# Side chains at a nanobody interface with a four-helix bundle

The surface this nanobody covers is almost entirely helical, with an aromatic and aliphatic patch bordered by charged side chains. It belongs to a bacterial four-helix bundle protein. All structures and shifts in binding described here come from computation, and none has been checked by experiment.

Target sequence: MHIKSHLTFQIIIKHTVGSQFVRAIDSISANIAEGFGRYNKKDKISFYRIARASSYESLDWLEKSKKRHIISAIEYEYIFKILKEMPREINSLIKYTNNNLKI

Starting nanobody: EVQLLESGGGLVQPGGSLRLSCAASGRTSGIYFNGWFRQAPGKGREFVATIEVATGRTYYGDSVKGRFTISRDNSKNTAYLQMNSLRAEDTAVYYCAAIYRPSGSGSGYELKEYWGQGTQVTVSS

Backbone model:
């Protein structure tokens, strides 16, 4: 029963990998929002650095999900287009914050 | 580039409601987060609320959670702050802000914070 065994394996992987993947993605936006809301640049940059780290973690989970056949090629391309520039974008926000805020 | 214009400020009685608008114009497709901040006389700037444009996910400062609601109409490129159960301590200049990617250097990865001019909210009997 290839279909039943495959589906059972997909459900198990999705529960473990999917949960960690979602947490990494949610951490990106949560830490950007937290940094955005902070008053001084040191606090802002600290949260943006956490967001940048989470963006790299999210890309790693995306590649693992593809290699493990948990997501389709269409799902991969959709998520990758969203994530692929995020580490560089967040890094630019860190640079902007450091260079353009005094406090 | 993007321009942010706040409106809807004014005088309101305690316990009343007010809705602020932040209209974005120009290259609005680069806005990732819209936010509201406020500054009362003699105090530092305080975070009020932010919304992530792509997901609609919202975040609130502790002093306004449960009373204020941020939302966005993507077709109008306008963020809103619905303020209910207003108190005297909500009196402040309210600033709209955004994290956005300016059109650019050709790379498309630069993000900046951009700020409106502010609108006055006064809660007074």
């Amino acid at each position: 029963m290839h279909i039943k065994s495959h589906l059972t394996f997909q459900i198990i992987i999705k529960h473990t990998v999917g949960s960690q993947f979602v947490r990494a993605i949610d951490s990106i936006s949560a830490n950007i929002a937290e940094g955005f809301g902070r008053y001084n640049k040191k606090d802002k940059i600290s949260f943006y650095r956490i967001a940048r780290a989470s963006s790299y973690e999210s890309l790693d989970w995306l590649e693992k999900s593809k290699k493990r056949h948990i997501i389709s090629a269409i799902e991969y391309e959709y998520i990758f287009k969203i994530l692929k520039e995020m580490p560089r974008e967040i890094n630019s926000l860190i640079k902007y914050t450091n260079n353009n805020l005094k406090i | 580039e993007v321009q942010l214009l706040e409106s809807g400020g004014g005088l309101v009685q305690p316990g009343g409601s007010l809705r602020l608008s932040c209209a974005a114009s120009g290259r609005t497709s680069g806005i990732y987060f819209n936010g509201w901040f406020r500054q009362a006389p003699g105090k530092g700037r305080e975070f009020v609320a932010t919304i992530e444009v792509a997901t609609g996910r919202t975040y609130y400062g502790d002093s306004v959670k449960g009373r204020f609601t941020i939302s966005r109409d993507n077709s109008k490129n306008t963020a809103y702050l619905q303020m209910n159960s207003l108190r005297a301590e909500d009196t402040a200049v309210y600033y709209c802000a955004a994290i956005y990617r300016p059109s650019g250097s050709g790379s498309g990865y630069e993000l900046k914070e951009y700020w409106g001019q502010g609108t006055q909210v006064t809660v007074s009997s």

Numbering runs sequentially along each chain, without an antibody numbering scheme. At the start, the nanobody's three variable loops (CDR1, CDR2 and CDR3) and part of its framework cover target residues scattered from Asp26 to Tyr48 and from Arg88 to Tyr96. Every change is in the nanobody, and each mutant is made from, and compared with, the best design so far.

## 1. How does Tyr109Phe + Leu111Ile fare?

Result: The modelled interaction gets much weaker. In CDR3, Tyr109 originally lies against target Arg88, Glu89 and Ser92, and Leu111 against Glu89 and Leu93; both hydrogen-bond to Ser92 through their backbones. The mutant has no reliable docked position, and this pair alone cannot show which change is responsible.

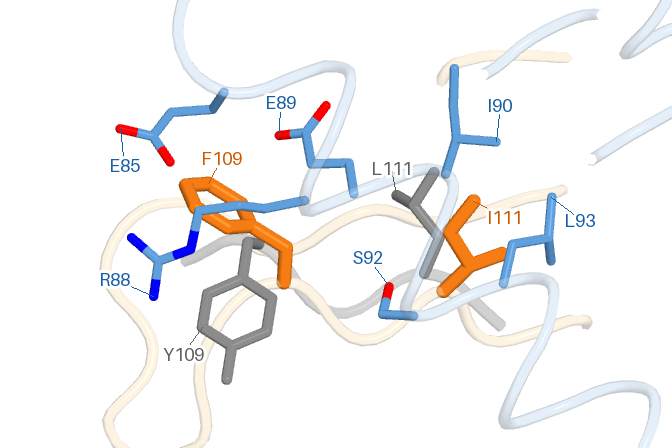
Tyr109Phe + Leu111Ile overlaid on the earlier pose near Arg88, Glu89, Ser92 and Leu93, with old side chains gray, new ones orange and target residues blue. The close-ups each come from a single predicted structure, whose polar contacts are dashed; a bond that most other predictions lack is treated as absent in the text.

## 2. What follows from Arg101His + Tyr109Leu?

Result: This mutant scores below the start. Arg101 in CDR3 forms a salt bridge with target Glu89, which a shorter, mostly neutral histidine is unlikely to keep. Leucine also removes the ring lying against that glutamate. With the mutant's placement uncertain, either loss could matter.

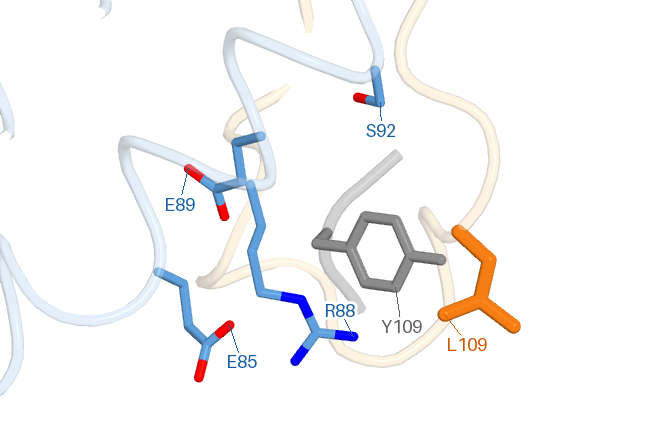
Tyr109Leu overlaid on the earlier pose beside target Arg88, Glu89 and Ser92.

## 3. What does Tyr32Asn + Glu113Val do?

Result: The modelled interaction weakens sharply, leaving no dependable pose. Tyr32 in CDR1 starts with a hydrogen bond to target Glu89. Glu113 in CDR3 rests against target Phe36 and Tyr96, forms a salt bridge with Lys44, and hydrogen-bonds to Tyr48 and, through its backbone, Tyr96. Valine has no carboxylate for Lys44 or Tyr48, though the asparagine may also contribute.

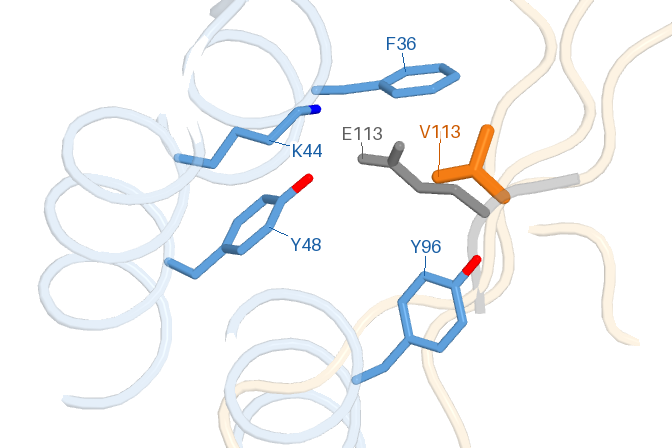
Glu113Val overlaid on the earlier pose among target Phe36, Lys44, Tyr48 and Tyr96.

## 4. How does Tyr109Phe do alone?

Result: The modelled interaction is essentially unchanged, and tyrosine stays. Phenylalanine no longer packs against target Ser92, but keeps the backbone hydrogen bond to it and still lies against Arg88 and Glu89. The hydroxyl seems dispensable here, which points to Leu111Ile, alone or in combination, as the trouble in mutant 1.

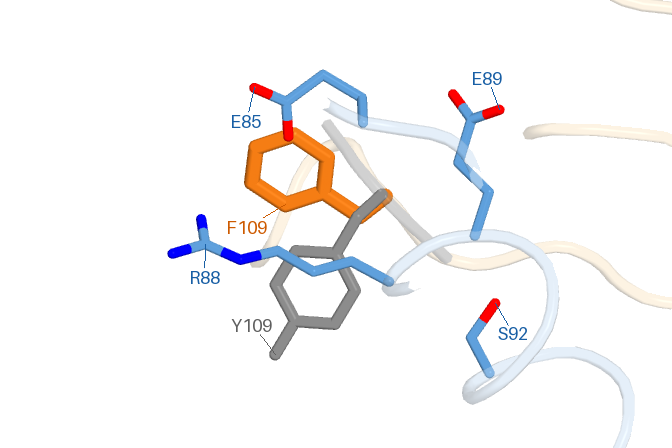
Tyr109Phe beside target Arg88, Glu89 and Ser92.

## 5. What comes of Ala97Tyr + Ile99Trp?

Result: It scores far below the start and cannot be placed with confidence. Both original CDR3 residues touch target Phe36, and Ile99 also reaches Leu93. Two bulky rings probably overcrowd a space that smaller side chains already fill.

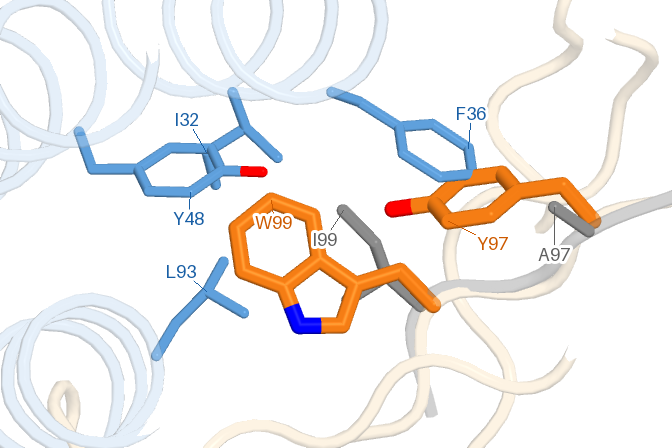
Ala97Tyr + Ile99Trp overlaid on the earlier pose near target Ile32, Phe36, Tyr48 and Leu93.

## 6. How does Ala54Val + Pro102Ser compare?

Result: The modelled interaction gets much stronger, and both changes are carried forward. Neither position 54 in CDR2 nor 102 in CDR3 holds a steady target contact, before or after. Elsewhere, Tyr32 now packs against target Ile32, Arg57 hydrogen-bonds to Ser29, and Glu110 meets Ser92. Meanwhile Ile99 leaves target Leu93, and Tyr109 loses its Arg88 packing and backbone bond to Ser92. Altered loop shape, perhaps from removing a rigid proline, could explain this, but neither change is tested alone.

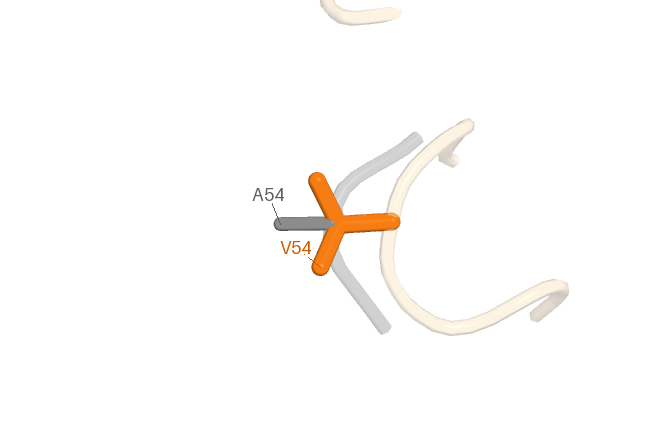
Ala54Val, with no target residue near enough to draw.

## 7. What happens with Gly108Asn + Glu113Gly?

Result: The mutant scores far below the new best design, with no trustworthy pose. Gly108 in CDR3 only grazes target Arg88. Glycine at 113 strips away the side chain that engages target Lys44 and Tyr48, a likely cause, although asparagine could also restrict the loop.

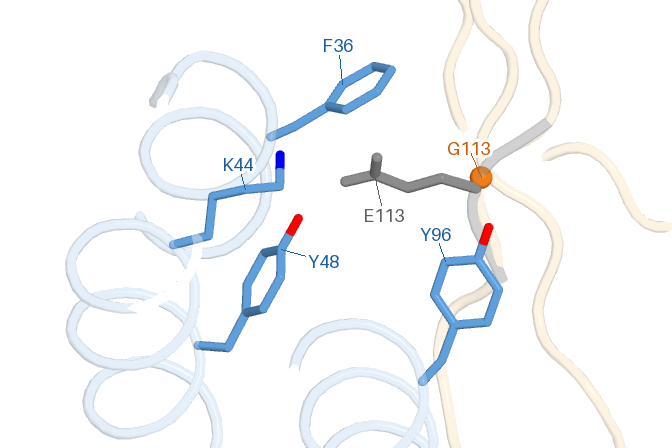
Glu113Gly overlaid on the earlier pose near target Phe36, Lys44, Tyr48 and Tyr96.

## 8. Where does Glu52Asn + Tyr109Phe land?

Result: The modelled interaction gets weaker. Position 52 in CDR2 just brushes target Ser29 with either residue. Position 109 trades packing against target Glu89 for a backbone hydrogen bond to Arg88, and Arg57 loses its bond to Ser29. The earlier tolerance of phenylalanine casts suspicion on Glu52Asn, but that test used a different background.

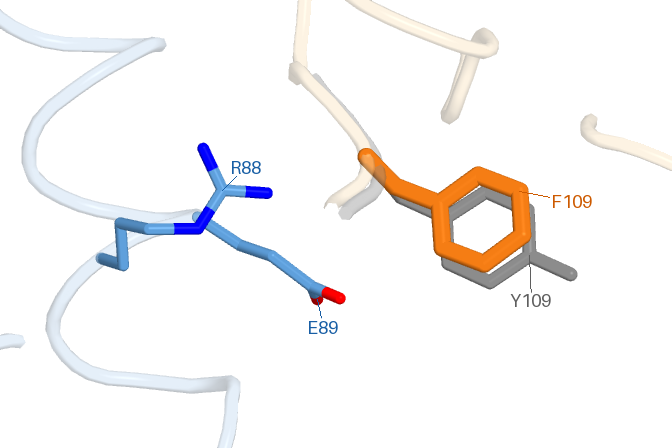
Tyr109Phe beside target Arg88 and Glu89.

## 9. What is the effect of Tyr32His?

Result: It scores far below the best design so far. The CDR1 tyrosine lies against target Ile32, whereas histidine makes no lasting contact. A smaller, more polar ring may suit these nonpolar surroundings poorly.

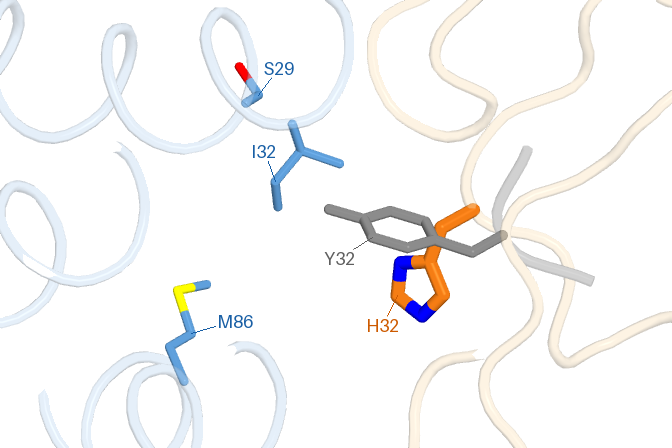
Tyr32His near target Ser29, Ile32 and Met86.

## 10. How does Leu111Thr perform?

Result: The modelled interaction becomes much weaker, and the docking uncertain. Leu111 fits against target Glu89 and Leu93 while its backbone bonds to Ser92. Threonine is shorter, polar and branched next to the backbone. It shares that branching with the isoleucine of mutant 1, suggesting that shape matters here.

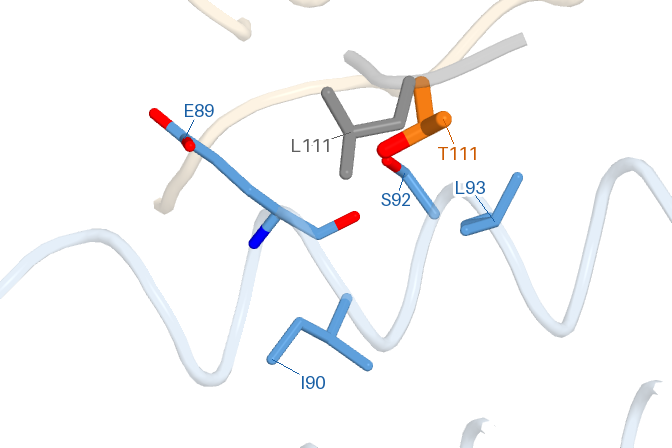
Leu111Thr overlaid on the earlier pose beside target Glu89, Ser92 and Leu93.

## 11. What does Glu113Leu bring?

Result: This mutant scores far below the best design so far and lacks a convincing pose. Leucine could in principle pack against target Phe36 and Tyr96, but cannot make glutamate's bonds to Lys44 and Tyr48. This single change supports the inference from mutants 3 and 7 that the carboxylate matters.

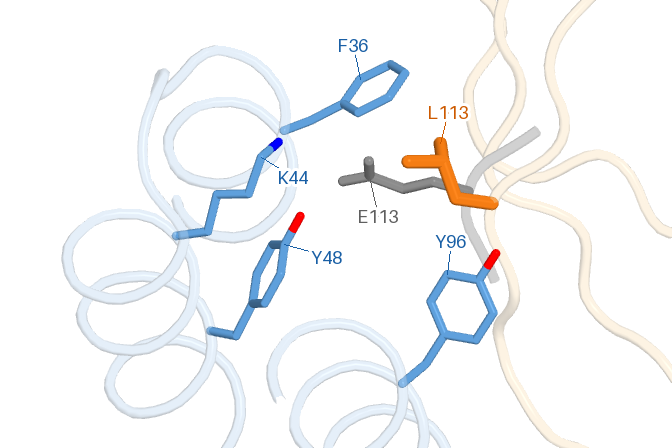
Glu113Leu among target Phe36, Lys44, Tyr48 and Tyr96.

## 12. How does Lys112Asp turn out?

Result: The modelled interaction gets weaker. Both lysine and aspartate at this CDR3 position touch target Tyr96, so the contacts do not explain the drop. Lysine's longer chain may cover the ring better, or a negative charge may be unfavorable between the nanobody's Glu110 and Glu113.

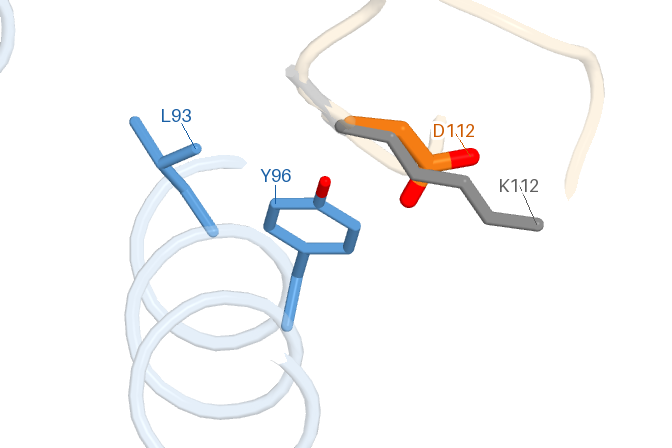
Lys112Asp beside target Leu93 and Tyr96.

## 13. What results from Tyr59Gln + Leu111Ile?

Result: It scores far below the best design so far, with no reliable placement. Tyr59 in CDR2 covers target Ala30 and Ala33, a nonpolar surface probably less suited to glutamine. Isoleucine again reshapes the side chain facing target Glu89 and Leu93, so the ring's own contribution remains unclear.

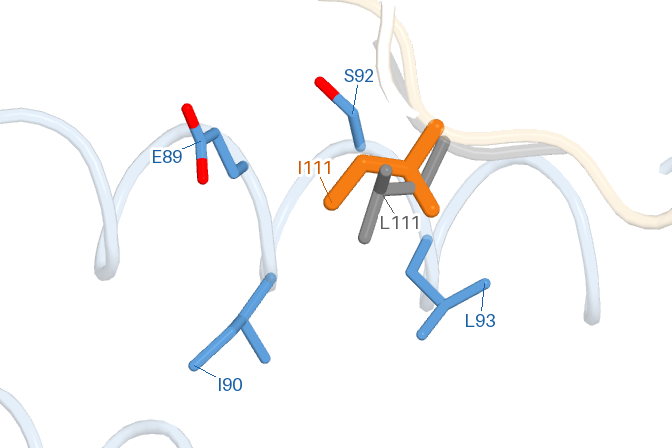
Leu111Ile beside target Glu89, Ser92 and Leu93.

## 14. What about Ser107Gly?

Result: The modelled interaction holds about level, and serine stays. Neither residue at this CDR3 position steadily touches the target. Tyr32 loses its packing against target Ile32 at no evident cost, so that loss alone probably does not explain mutant 9.

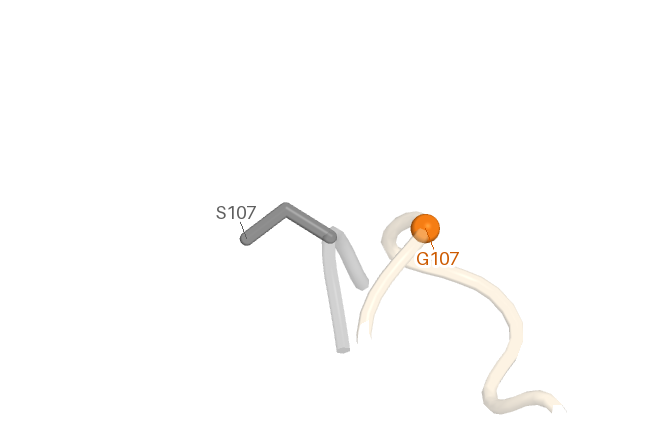
Ser107Gly, with no target residue within drawing range.

## 15. How does Ser107Asn compare?

Result: It scores about the same and is not kept. Asparagine also makes no steady target contact. Elsewhere, Tyr32 swaps packing against target Ile32 for a hydrogen bond to Glu89, Glu52 bonds to Ser29, and Ile99 regains Leu93. Added contacts need not mean stronger predicted binding.

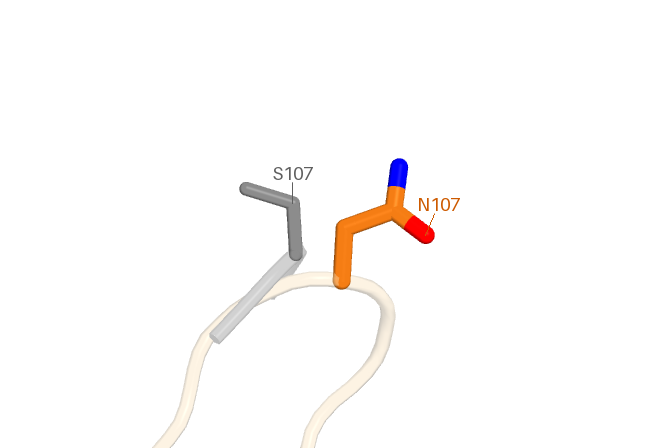
Ser107Asn, with no target residue close enough to show.

## 16. What follows from Leu111Val + Glu113Leu?

Result: The modelled interaction is much weaker, and no clear pose emerges. Valine shortens the side chain facing target Glu89 and Leu93, while leucine removes the charge that meets Lys44. Glu113Leu already causes a large drop alone, so valine cannot be judged separately.

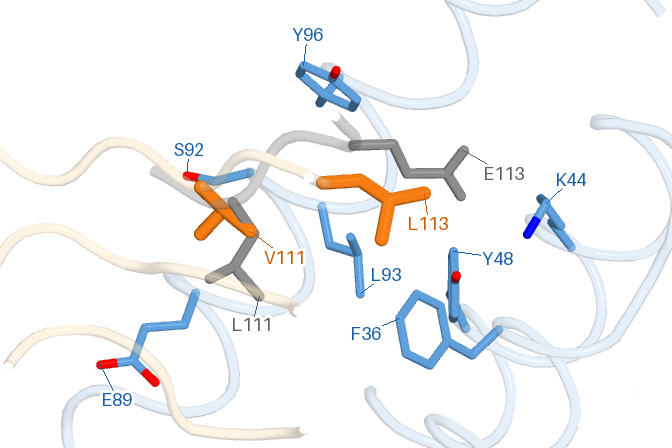
Leu111Val + Glu113Leu near target Phe36, Lys44, Tyr48, Glu89, Leu93 and Tyr96.

## 17. How does Phe33Leu + Gly35Tyr fare?

Result: The mutant scores far below the best design so far, and its position on the target is uncertain. In CDR1, Phe33 spans target Ser29, Ile32, Ala33 and Phe36, while Gly35 lightly brushes Phe36. Leucine may underfill the first space, and tyrosine may crowd the second.

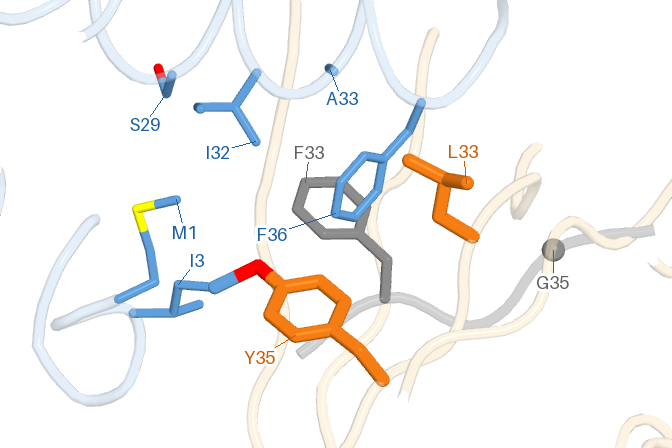
Phe33Leu + Gly35Tyr near target Ser29, Ile32, Ala33 and Phe36.

## 18. What does Tyr32Leu do?

Result: The modelled interaction gets stronger, and the change is kept. Leucine gives up tyrosine's packing against target Ile32 and has no steady target contact, while Ile99 returns to Leu93. These contacts do not explain the gain: histidine also leaves Ile32, and mutant 15 also restores the Leu93 contact. A nonpolar side chain may support CDR1 better than polar histidine or asparagine.

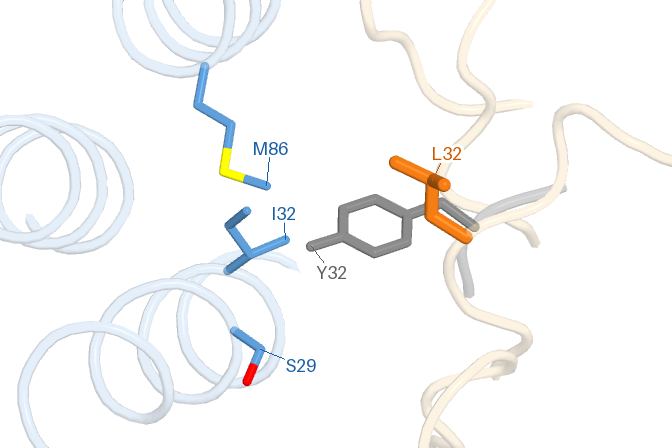
Tyr32Leu near target Ser29, Ile32 and Met86.

## What this target wants from a binder

The best design overall carries Tyr32Leu + Ala54Val + Pro102Ser. It scores far above the start, and its interface is predicted with confidence.

Final nanobody: EVQLLESGGGLVQPGGSLRLSCAASGRTSGILFNGWFRQAPGKGREFVATIEVVTGRTYYGDSVKGRFTISRDNSKNTAYLQMNSLRAEDTAVYYCAAIYRSSGSGSGYELKEYWGQGTQVTVSS

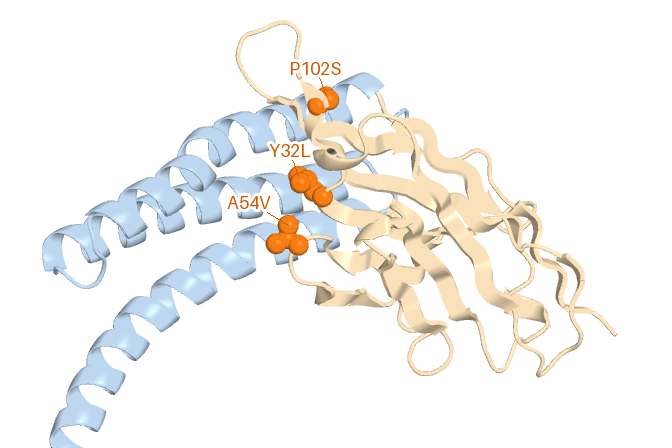
The whole final complex, with the target pale blue, the nanobody pale orange and the side chains that differ from the start as orange spheres.

The predictions favor a close nonpolar fit around target Phe36, supplied by nanobody Phe33, Phe37, Thr50, Ala97 and Ile99, with Tyr59 covering target Ala33. Paired changes that put bulky rings at 35, 97 or 99 weaken the modelled interaction.

In CDR3, the clearest predicted preferences are glutamate at 113, facing target Lys44 and Tyr48, and leucine at 111, against target Glu89 and Leu93. Lysine is favored over aspartate at 112, and either tyrosine or phenylalanine appears workable at 109. Salt bridges from Arg57 to target Asp26 and from Arg101 to target Glu89 persist, though neither is tested alone.

The predicted gains come from positions that end with no steady target contact: leucine at 32, and valine at 54 together with serine at 102. The predictions favor exploring such supporting positions while avoiding histidine at 32, side chains branched next to the backbone at 111, and loss of the carboxylate at 113.